# Side-chain substitutions in a minibinder against a ketopantoate reductase domain

A phenylalanine on a target helix, flanked by aliphatic side chains and close to a proline-containing loop, marked the binding site examined here. The target was a bacterial ketopantoate reductase C-terminal domain-containing protein, and the binder was a helical minibinder of 72 residues. All structures and binding effects were computed, and would need confirming by experiment.

Target sequence: MKILKNPFWEKFLLISAFSGVGAVTRVPIGIIRSFPETRKLLNDAMKEVMQVANARGVNLDQISLKKTWDFFDNLPPQGTASMQRDIMDGKPSELESQTGTIVRYGKESNVPTPINTFIYNSLLPVEKIARGLLNIAG

Starting binder sequence: DDDDDDDDEELDELLERAMEKVIERMKENGGNFDFEDLLDFVEEGEDLDTEEWWKVLYELIKVIKLLQERAQ

The predicted pose of the binder on its target:
């Protein structure tokens, strides 16, 4: 009998951290991973997601982090995330379901998420503008 | 009983289907690669455990890199 295991948190780790960092940096993975400043930013964003997952009973550890970095380091350098592209185009994005989820789960689990909270707060105004919920003129 | 052989055949079939979809999407996008396309194709194998999921992802990246090198 095959035991079915859903890699939801591995997928979420990949998607949410890259999408958030990509959206605020506005550059593809090749640049993010090669500049020490943005590589650290992405790494710290991922560690917050892992801490949130662990507080919720999902075991993401240094092996998970290493596999995720191996993936990002081998991804074609022009790679971008869907949320990143939507935000750059001024379109409604998955900000609430991706970065927003990390922030909410962090609050519920008493896990600090300063990197993801900064990203979320920084992107929230343009998200509201894109959705017609906030006007530039006030 | 050959449960391991059955699992390998299912994974090989998923990988072949995923590779075909990657090739099709790259033709549609003029050879461009989209990060979420990889995840979408692996998500069609919803029964994958974590190790199988990573295995498929890594094999797809290898194929994409080879195709991009040949196209240049």
């Amino acid at each position: 009998m095959k035991i079915l295991k859903n890699p939801f948190w591995e997928k979420f780790l990949l998607i949410s951290a890259f999408s958030g960092v990509g959206a605020v940096t506005r550059v593809p993975i090749g640049i993010i991973r090669s500049f020490p400043e943005t590589r650290k930013l992405l790494n710290d964003a991922m560690k917050e997601v892992m801490q949130v997952a662990n507080a919720r009973g999902v075991n993401l550890d240094q092996i998970s982090l290493k596999k995720t970095w191996d993936f990002f380091d081998n991804l074609p350098p022009q790679g971008t995330a869907s949320m990143q592209r939507d935000i750059m185009d001024g379109k409604p994005s998955e900000l609430e379901s991706q970065t927003g989820t990390i922030v909410r789960y962090g609050k519920e689990s008493n896990v600090p998420t300063p990197i993801n909270t900064f990203i979320y707060n920084s992107l929230l105004p343009v998200e509201k503008i894109a959705r017609g919920l906030l006007n530039i003129a006030g | 009983d050959d449960d391991d052989d059955d699992d390998d055949e299912e994974l090989d079939e998923l990988l072949e289907r995923a590779m075909e979809k990657v090739i099709e999407r790259m033709k549609e996008n003029g050879g461009n690669f989209d990060f979420e396309d990889l995840l979408d194709f692996v998500e069609e194998g919803e029964d994958l455990d974590t190790e199988e999921w990573w295995k498929v992802l890594y094999e797809l990246i290898k194929v994409i890199k080879l195709l991009q090198e040949r196209a240049q």

In the starting model, binder Phe35 and Leu38 in the second helix, and Trp54, Leu57, Tyr58 and Ile61 in the third, surrounded that phenylalanine, target Phe71. Each variant was built from the best design so far and compared with it.

## Glutamate 10 to aspartate and glutamate 43 to serine

The binder bearing both substitutions was predicted to perform much like the starting design. Binder position 10, in the first helix, made no lasting contact with either side chain. In the second helix, Glu43 had rested against target Lys11, which the shorter serine only grazed. That contact seemed dispensable, but neither substitution was kept.

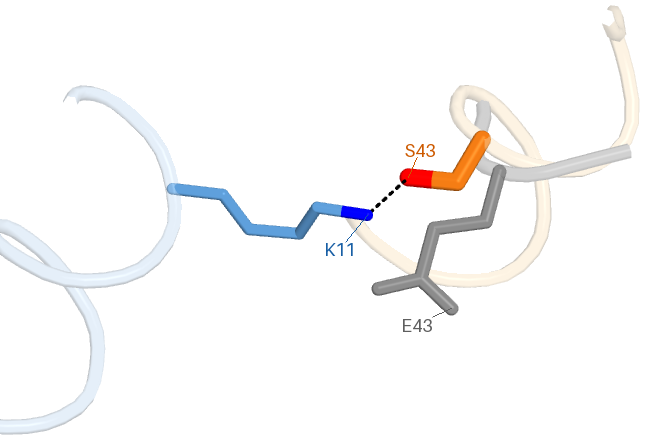
Glutamate 43 to serine beside target Lys11, with the old side chain in gray, the new one in orange and target residues in blue. Each close-up shows one of several predicted models, with close polar atoms joined by dashes; the discussion ignores those that don't recur across predictions.

## Isoleucine 64 to glycine

This substitution impaired predicted binding and was discarded. Binder Ile64 had only brushed target Pro76, and glycine made no steady contact. Binder Leu38 and Trp54 also lost touch with target Phe71. Glycine favors helices poorly, so it may have loosened the third helix.

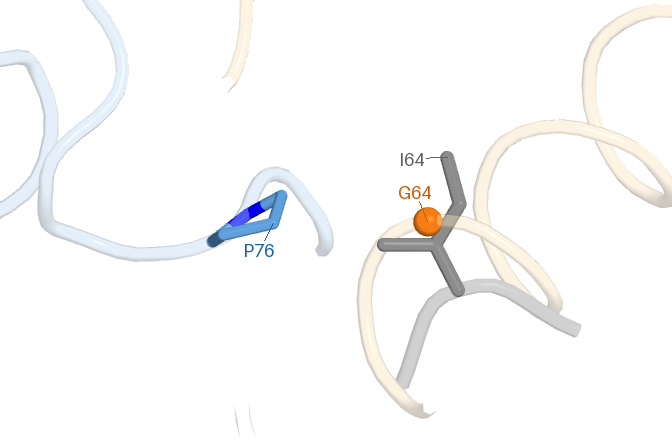
Isoleucine 64 to glycine near target Pro76.

## Tryptophan 54 to glutamate

With glutamate at position 54, predicted binding appeared greatly diminished, and no reliable complex emerged. The binder's indole had spanned target Glu10, Leu14, Lys67, Thr68 and Phe71. A smaller, charged side chain probably could not cover this largely nonpolar surface, and tryptophan stayed.

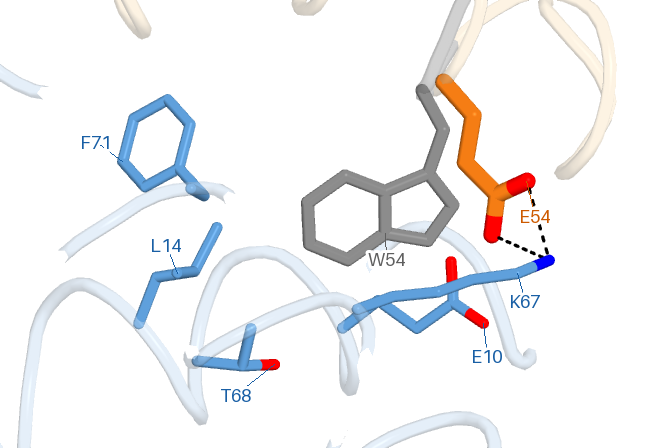
Tryptophan 54 to glutamate with target Glu10, Leu14, Lys67, Thr68 and Phe71.

## Phenylalanine 33 to tyrosine

Predicted binding improved with tyrosine, and this variant became the best design so far. Phe33, in the binder loop before the second helix, had leaned on target Leu75. Tyrosine preserved that contact, extended to Pro76, Gln78 and Gly79, and hydrogen-bonded to the backbone of Pro76 and Gly79. Its hydroxyl evidently suited the exposed peptide groups of the target loop.

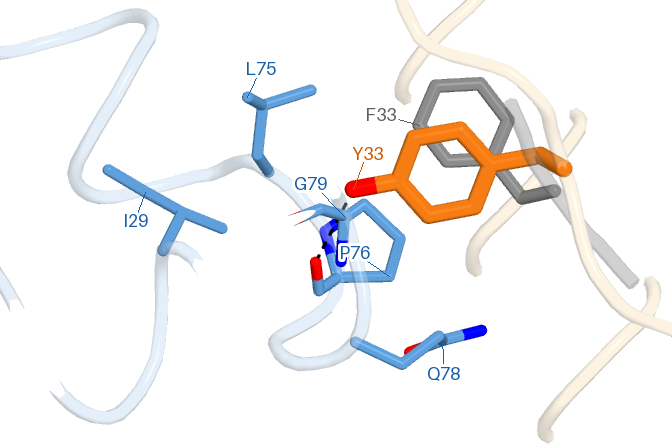
Phenylalanine 33 to tyrosine among target Leu75, Pro76, Gln78 and Gly79.

## Tyrosine 33 to phenylalanine, leucine 38 to tyrosine, tryptophan 53 to leucine and isoleucine 61 to glutamate

This form of the binder was predicted to grip far less tightly and, lacking a credible pose, was dropped. It removed the binder's Tyr33 hydroxyl, enlarged Leu38 near target Leu75, and shrank Trp53, which had covered target Glu10, Lys11 and Leu14. It also put a charge where Ile61 had met target Phe71, Asn74 and Leu75. Any of these could have contributed.

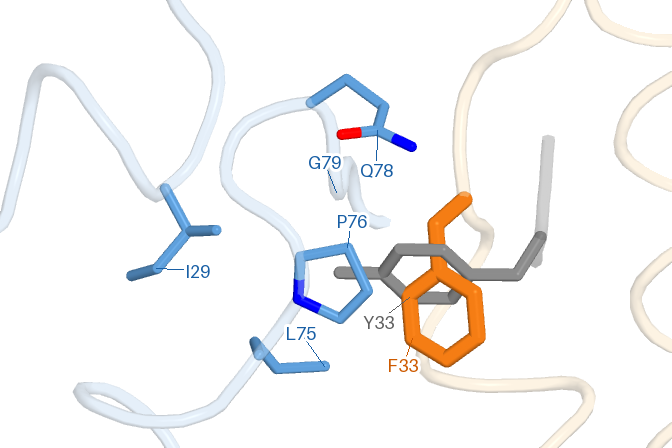
Tyrosine 33 to phenylalanine beside target Leu75, Pro76, Gln78 and Gly79.

## Isoleucine 61 to phenylalanine

The binder bearing Phe61 fell far short of the best design so far in predicted binding and was set aside. Unlike isoleucine, the ring missed target Phe71, lying instead against Asn74, Leu75 and Pro76. Binder Tyr33 lost its Leu75 contact and its backbone hydrogen bonds, suggesting that the added bulk displaced it.

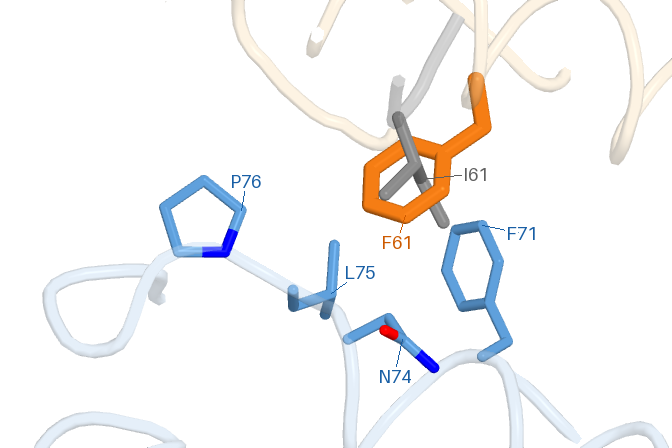
Isoleucine 61 to phenylalanine with target Phe71, Asn74, Leu75 and Pro76.

## Aspartate 34 to isoleucine and glutamate 43 to serine

Together these substitutions boosted predicted binding, and both were carried forward. Binder Asp34 and Glu43 gave up salt bridges to target Arg85 and Lys11, respectively, leaving only glancing contacts. Meanwhile, binder Phe35 reached target Ala81, Leu39 reached Leu14, and Gln68 hydrogen-bonded to Gln78. Exposed salt bridges often contribute little, and a small repositioning may have outweighed them. Ser43 had appeared in a neutral pair earlier, which pointed toward Ile34 without isolating it.

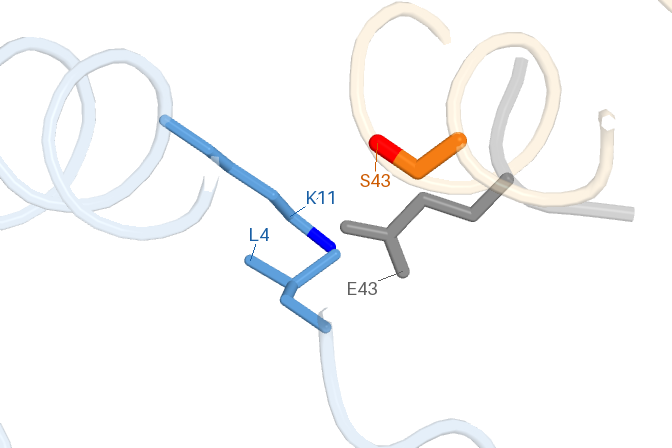
Glutamate 43 to serine with target Leu4 and Lys11.

## Glutamate 36 to aspartate

With aspartate at position 36, predicted binding appeared essentially unaffected, and glutamate was retained. In the binder's second helix, both acids touched target Ala81 and Ser82 and hydrogen-bonded to the Ser82 backbone. Aspartate added a further bond to Ser82 but lay near the negative charge of target Glu94, perhaps cancelling the gain.

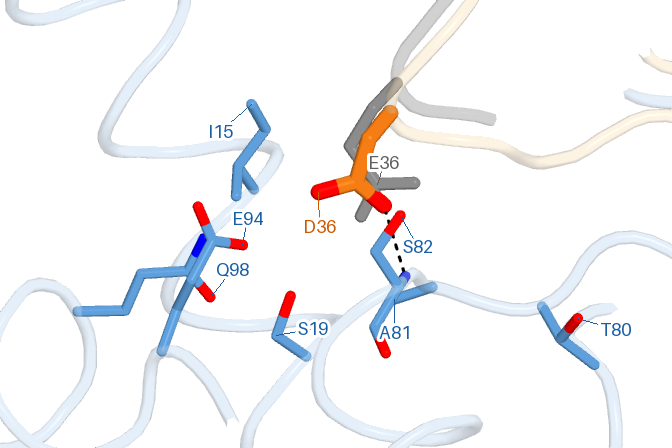
Glutamate 36 to aspartate near target Ala81, Ser82 and Glu94.

## Leucine 38 to isoleucine and threonine 50 to valine

Predicted binding was about the same with this pair, which was not adopted. Binder Ile38 reached target Phe71, whereas leucine had only skimmed Leu75. Val50, in the third helix, kept threonine's contacts with target Pro7 and Glu10 and added Lys5, including a main-chain hydrogen bond. Loss of the bond between binder Gln68 and target Gln78 may have offset these additions.

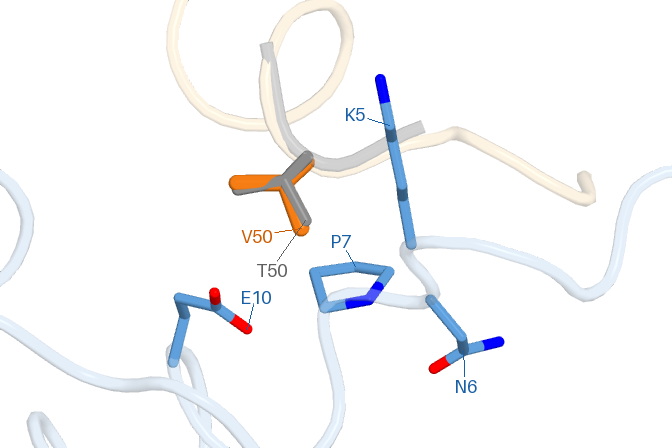
Threonine 50 to valine with target Lys5, Pro7 and Glu10.

## Glutamate 44 to phenylalanine and leucine 48 to serine

This form was predicted to hold the target far less tightly and was rejected. Binder position 44 made no steady contact before or after, and loop position 48 merely shifted from grazing target Asn6 to grazing Pro7. These contacts did not explain the loss, although binder Trp54 and Tyr58 changed some of their partners, hinting at an indirect effect.

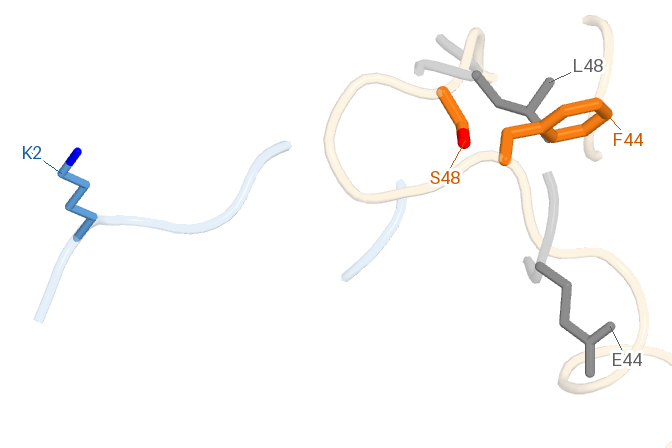
Leucine 48 to serine and glutamate 44 to phenylalanine, shown with target Lys2.

## Tyrosine 33 to glutamine, glutamate 36 to arginine, leucine 38 to phenylalanine and isoleucine 61 to valine

The binder bearing these substitutions fared far worse in the prediction, yielded no dependable pose and was abandoned. It lost the ring that had lain along the target loop and reversed the charge beside target Ser82. It also enlarged binder position 38 near target Leu75 and shortened position 61 beside Phe71. The separate effects could not be resolved.

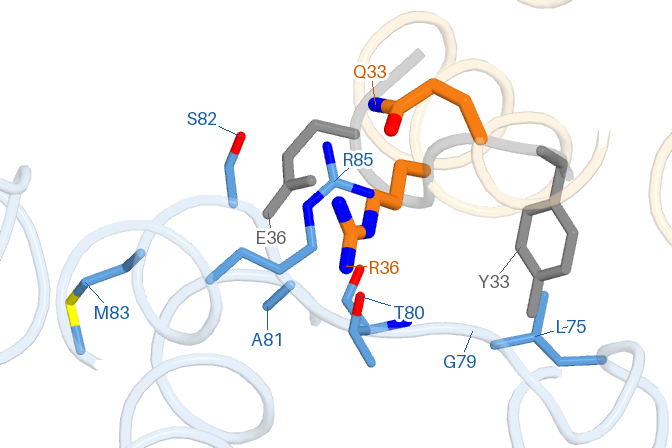
Glutamate 36 to arginine and tyrosine 33 to glutamine, with the variant laid onto the earlier design's pose near target Leu75, Gly79, Ser82 and Arg85.

## Asparagine 29 to aspartate and lysine 65 to arginine

Introducing this pair severely impaired predicted binding, so neither was kept. Binder Asp29, in the first helix, brushed target Gln78, where asparagine had made no steady contact. Arg65 hydrogen-bonded to target Asn74, which lysine had only grazed. However, binder Tyr33 left target Leu75 and Pro76 for Arg85, a shift that probably cost more than the new bond returned.

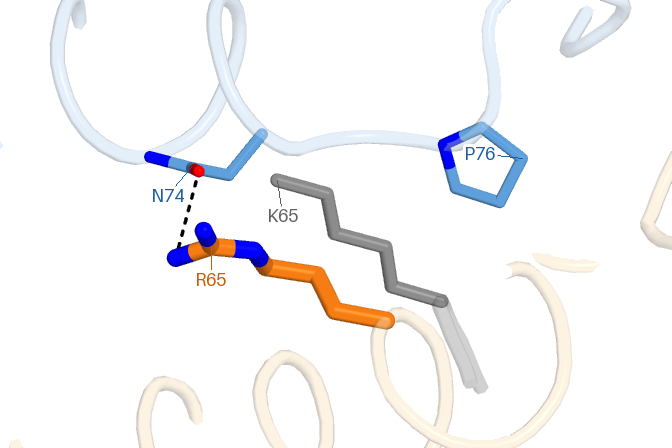
Lysine 65 to arginine with target Asn74 and Pro76.

## Phenylalanine 35 to valine, leucine 38 to isoleucine, aspartate 49 to threonine and threonine 50 to valine

In the presence of these substitutions, predicted binding appeared enhanced, and all four entered the best design so far. Binder Val35 gave up phenylalanine's contacts with target Leu14, Phe72, Leu75 and Ala81 but kept Ile15, Phe18 and Phe71. It also reached Gly79 and formed a main-chain hydrogen bond with Thr80, perhaps because a smaller side chain allowed a closer approach.

Binder Ile38 met target Phe71, Thr49 gained Lys5, Val50 stayed on Glu10, and Ile34 settled against Ser82 and Arg85. Since Ile38 and Val50 together had been neutral, the gain probably involved Val35, Thr49 or both.

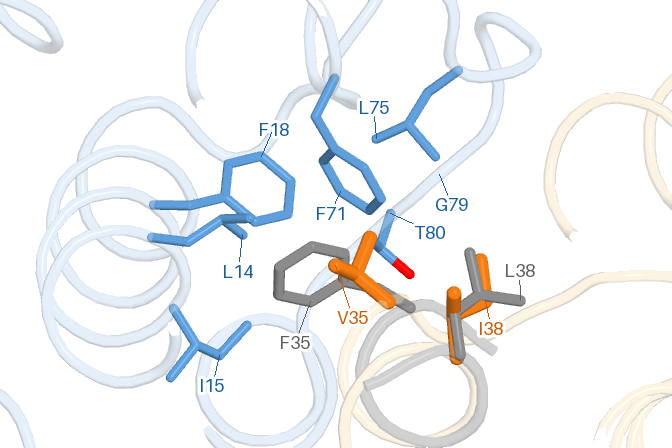
Phenylalanine 35 to valine and leucine 38 to isoleucine with target Ile15, Phe18, Phe71, Gly79 and Thr80.

## Glutamate 9 to alanine and asparagine 32 to aspartate

Predicted binding suffered with this pair, and it was discarded. Binder position 9, in the first helix, remained free of steady contact. In the loop, Asn32 had skimmed target Gln78, whereas aspartate formed a salt bridge with Arg85. Binder Ile38 lost target Phe71, possibly the more valuable interaction.

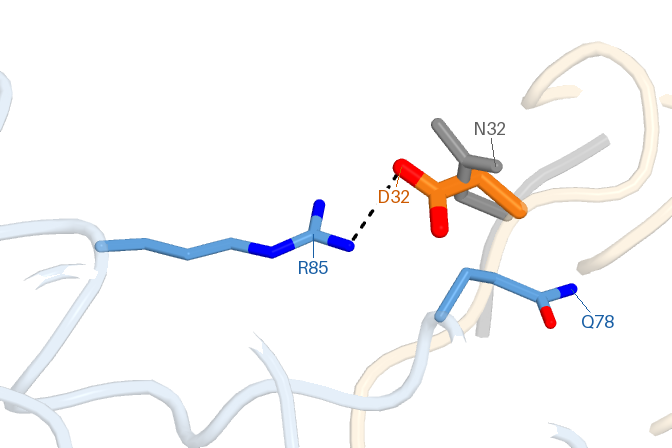
Asparagine 32 to aspartate with target Gln78 and Arg85.

## Isoleucine 34 to valine

The Val34 form was predicted to grip less tightly, so isoleucine remained. Valine still touched target Ser82 and Arg85 and added Ala81, but binder Ile38 came away from target Phe71, and Lys65 no longer rested on Asn74. The shorter side chain may have subtly changed how the binder sat.

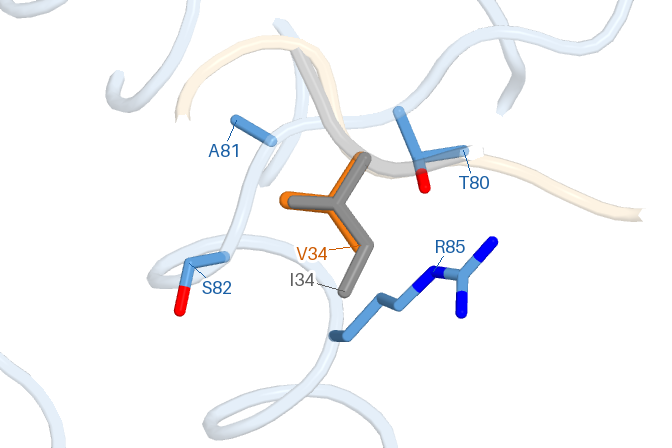
Isoleucine 34 to valine with target Ala81, Ser82 and Arg85.

## Asparagine 32 to serine, tyrosine 33 to asparagine, isoleucine 34 to threonine and lysine 65 to aspartate

The binder bearing this set was predicted to underperform the best design so far by a wide margin and was dropped. Binder Ser32 grazed target Arg85 in place of Gln78, Asn33 left the target loop to hydrogen-bond with Arg85, and Thr34 made no steady contact. Asp65 lost lysine's hydrogen bonds to target Asn74, and binder Val35 lost its bond to Thr80. The small polar residues apparently could not hold this edge of the interface, though none could be singled out.

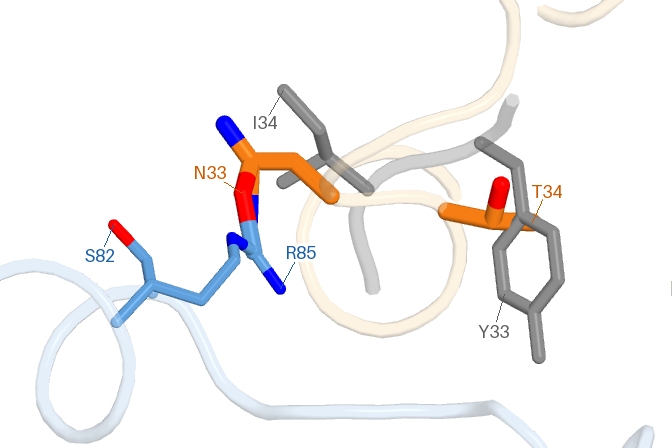
Tyrosine 33 to asparagine and isoleucine 34 to threonine near target Ser82 and Arg85, with the old binder laid onto the new pose.

## Valine 22 to isoleucine and asparagine 32 to aspartate

These substitutions weakened predicted binding and were not retained. Binder position 22, in the first helix, made no steady contact in either form, and Asp32 only brushed target Gln78 and Arg85. Binder Trp54 lost target Leu14, and Lys65 loosened from Asn74. Both variants containing Asp32 had now fared worse, casting suspicion on it, although it was never tested alone.

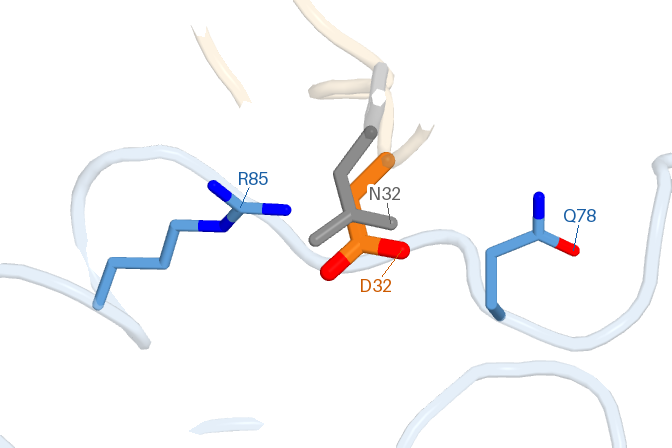
Asparagine 32 to aspartate near target Gln78 and Arg85.

## Aspartate 47 to glutamine

With glutamine at position 47, predicted binding appeared greatly diminished, and aspartate stayed. Asp47, in the binder loop between the second and third helices, had formed a salt bridge with target Lys2, while neutral glutamine only grazed Lys5. Binder Ile38 also lost target Phe71. The aspartate may have both anchored and shaped this loop.

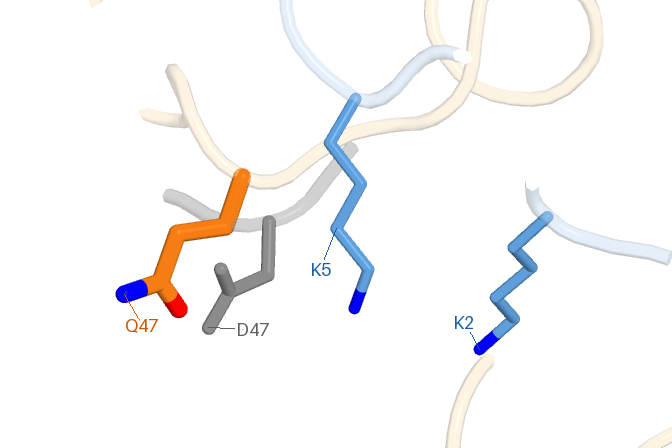
Aspartate 47 to glutamine with target Lys2 and Lys5.

## The resulting design and the preferences of the site

The best design overall carried phenylalanine 33 to tyrosine, aspartate 34 to isoleucine, phenylalanine 35 to valine, leucine 38 to isoleucine, glutamate 43 to serine, aspartate 49 to threonine and threonine 50 to valine. It was predicted to bind far better than the starting design, with a confidently modelled interface.

Final binder sequence: DDDDDDDDEELDELLERAMEKVIERMKENGGNYIVEDILDFVSEGEDLTVEEWWKVLYELIKVIKLLQERAQ

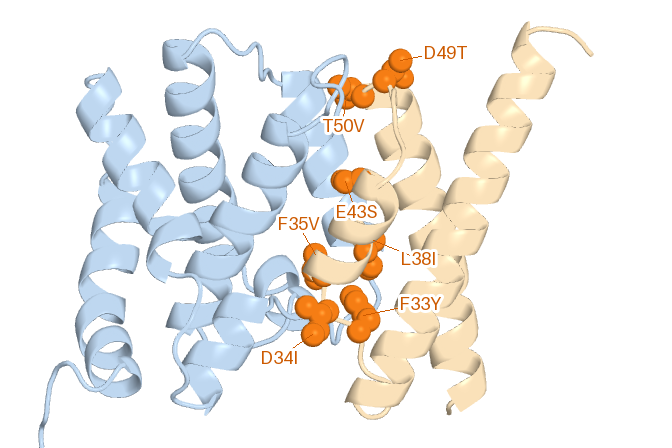
The final complex, with the target in pale blue, the binder in pale orange and side chains that differ from the start as orange spheres.

The predictions favored a close-fitting nonpolar core around target Leu14, Ile15, Phe18 and Phe71. Binder Trp54 and Ile61 were supported by single substitutions, while Val35, Ile38, Leu39, Leu57 and Tyr58 completed the modelled core. At the target loop from Leu75 to Gly79, the models preferred tyrosine at binder position 33, with a ring for packing and a hydroxyl for the backbone. They also favored isoleucine over valine at binder position 34 and aspartate at 47 near target Lys2, and accepted either acid at 36.

They argued against glutamate at binder position 54, phenylalanine at 61, glycine at 64 and, less certainly, aspartate at 32. New polar contacts at the rim brought no predicted benefit when Tyr33 was displaced or packing against target Phe71 was lost.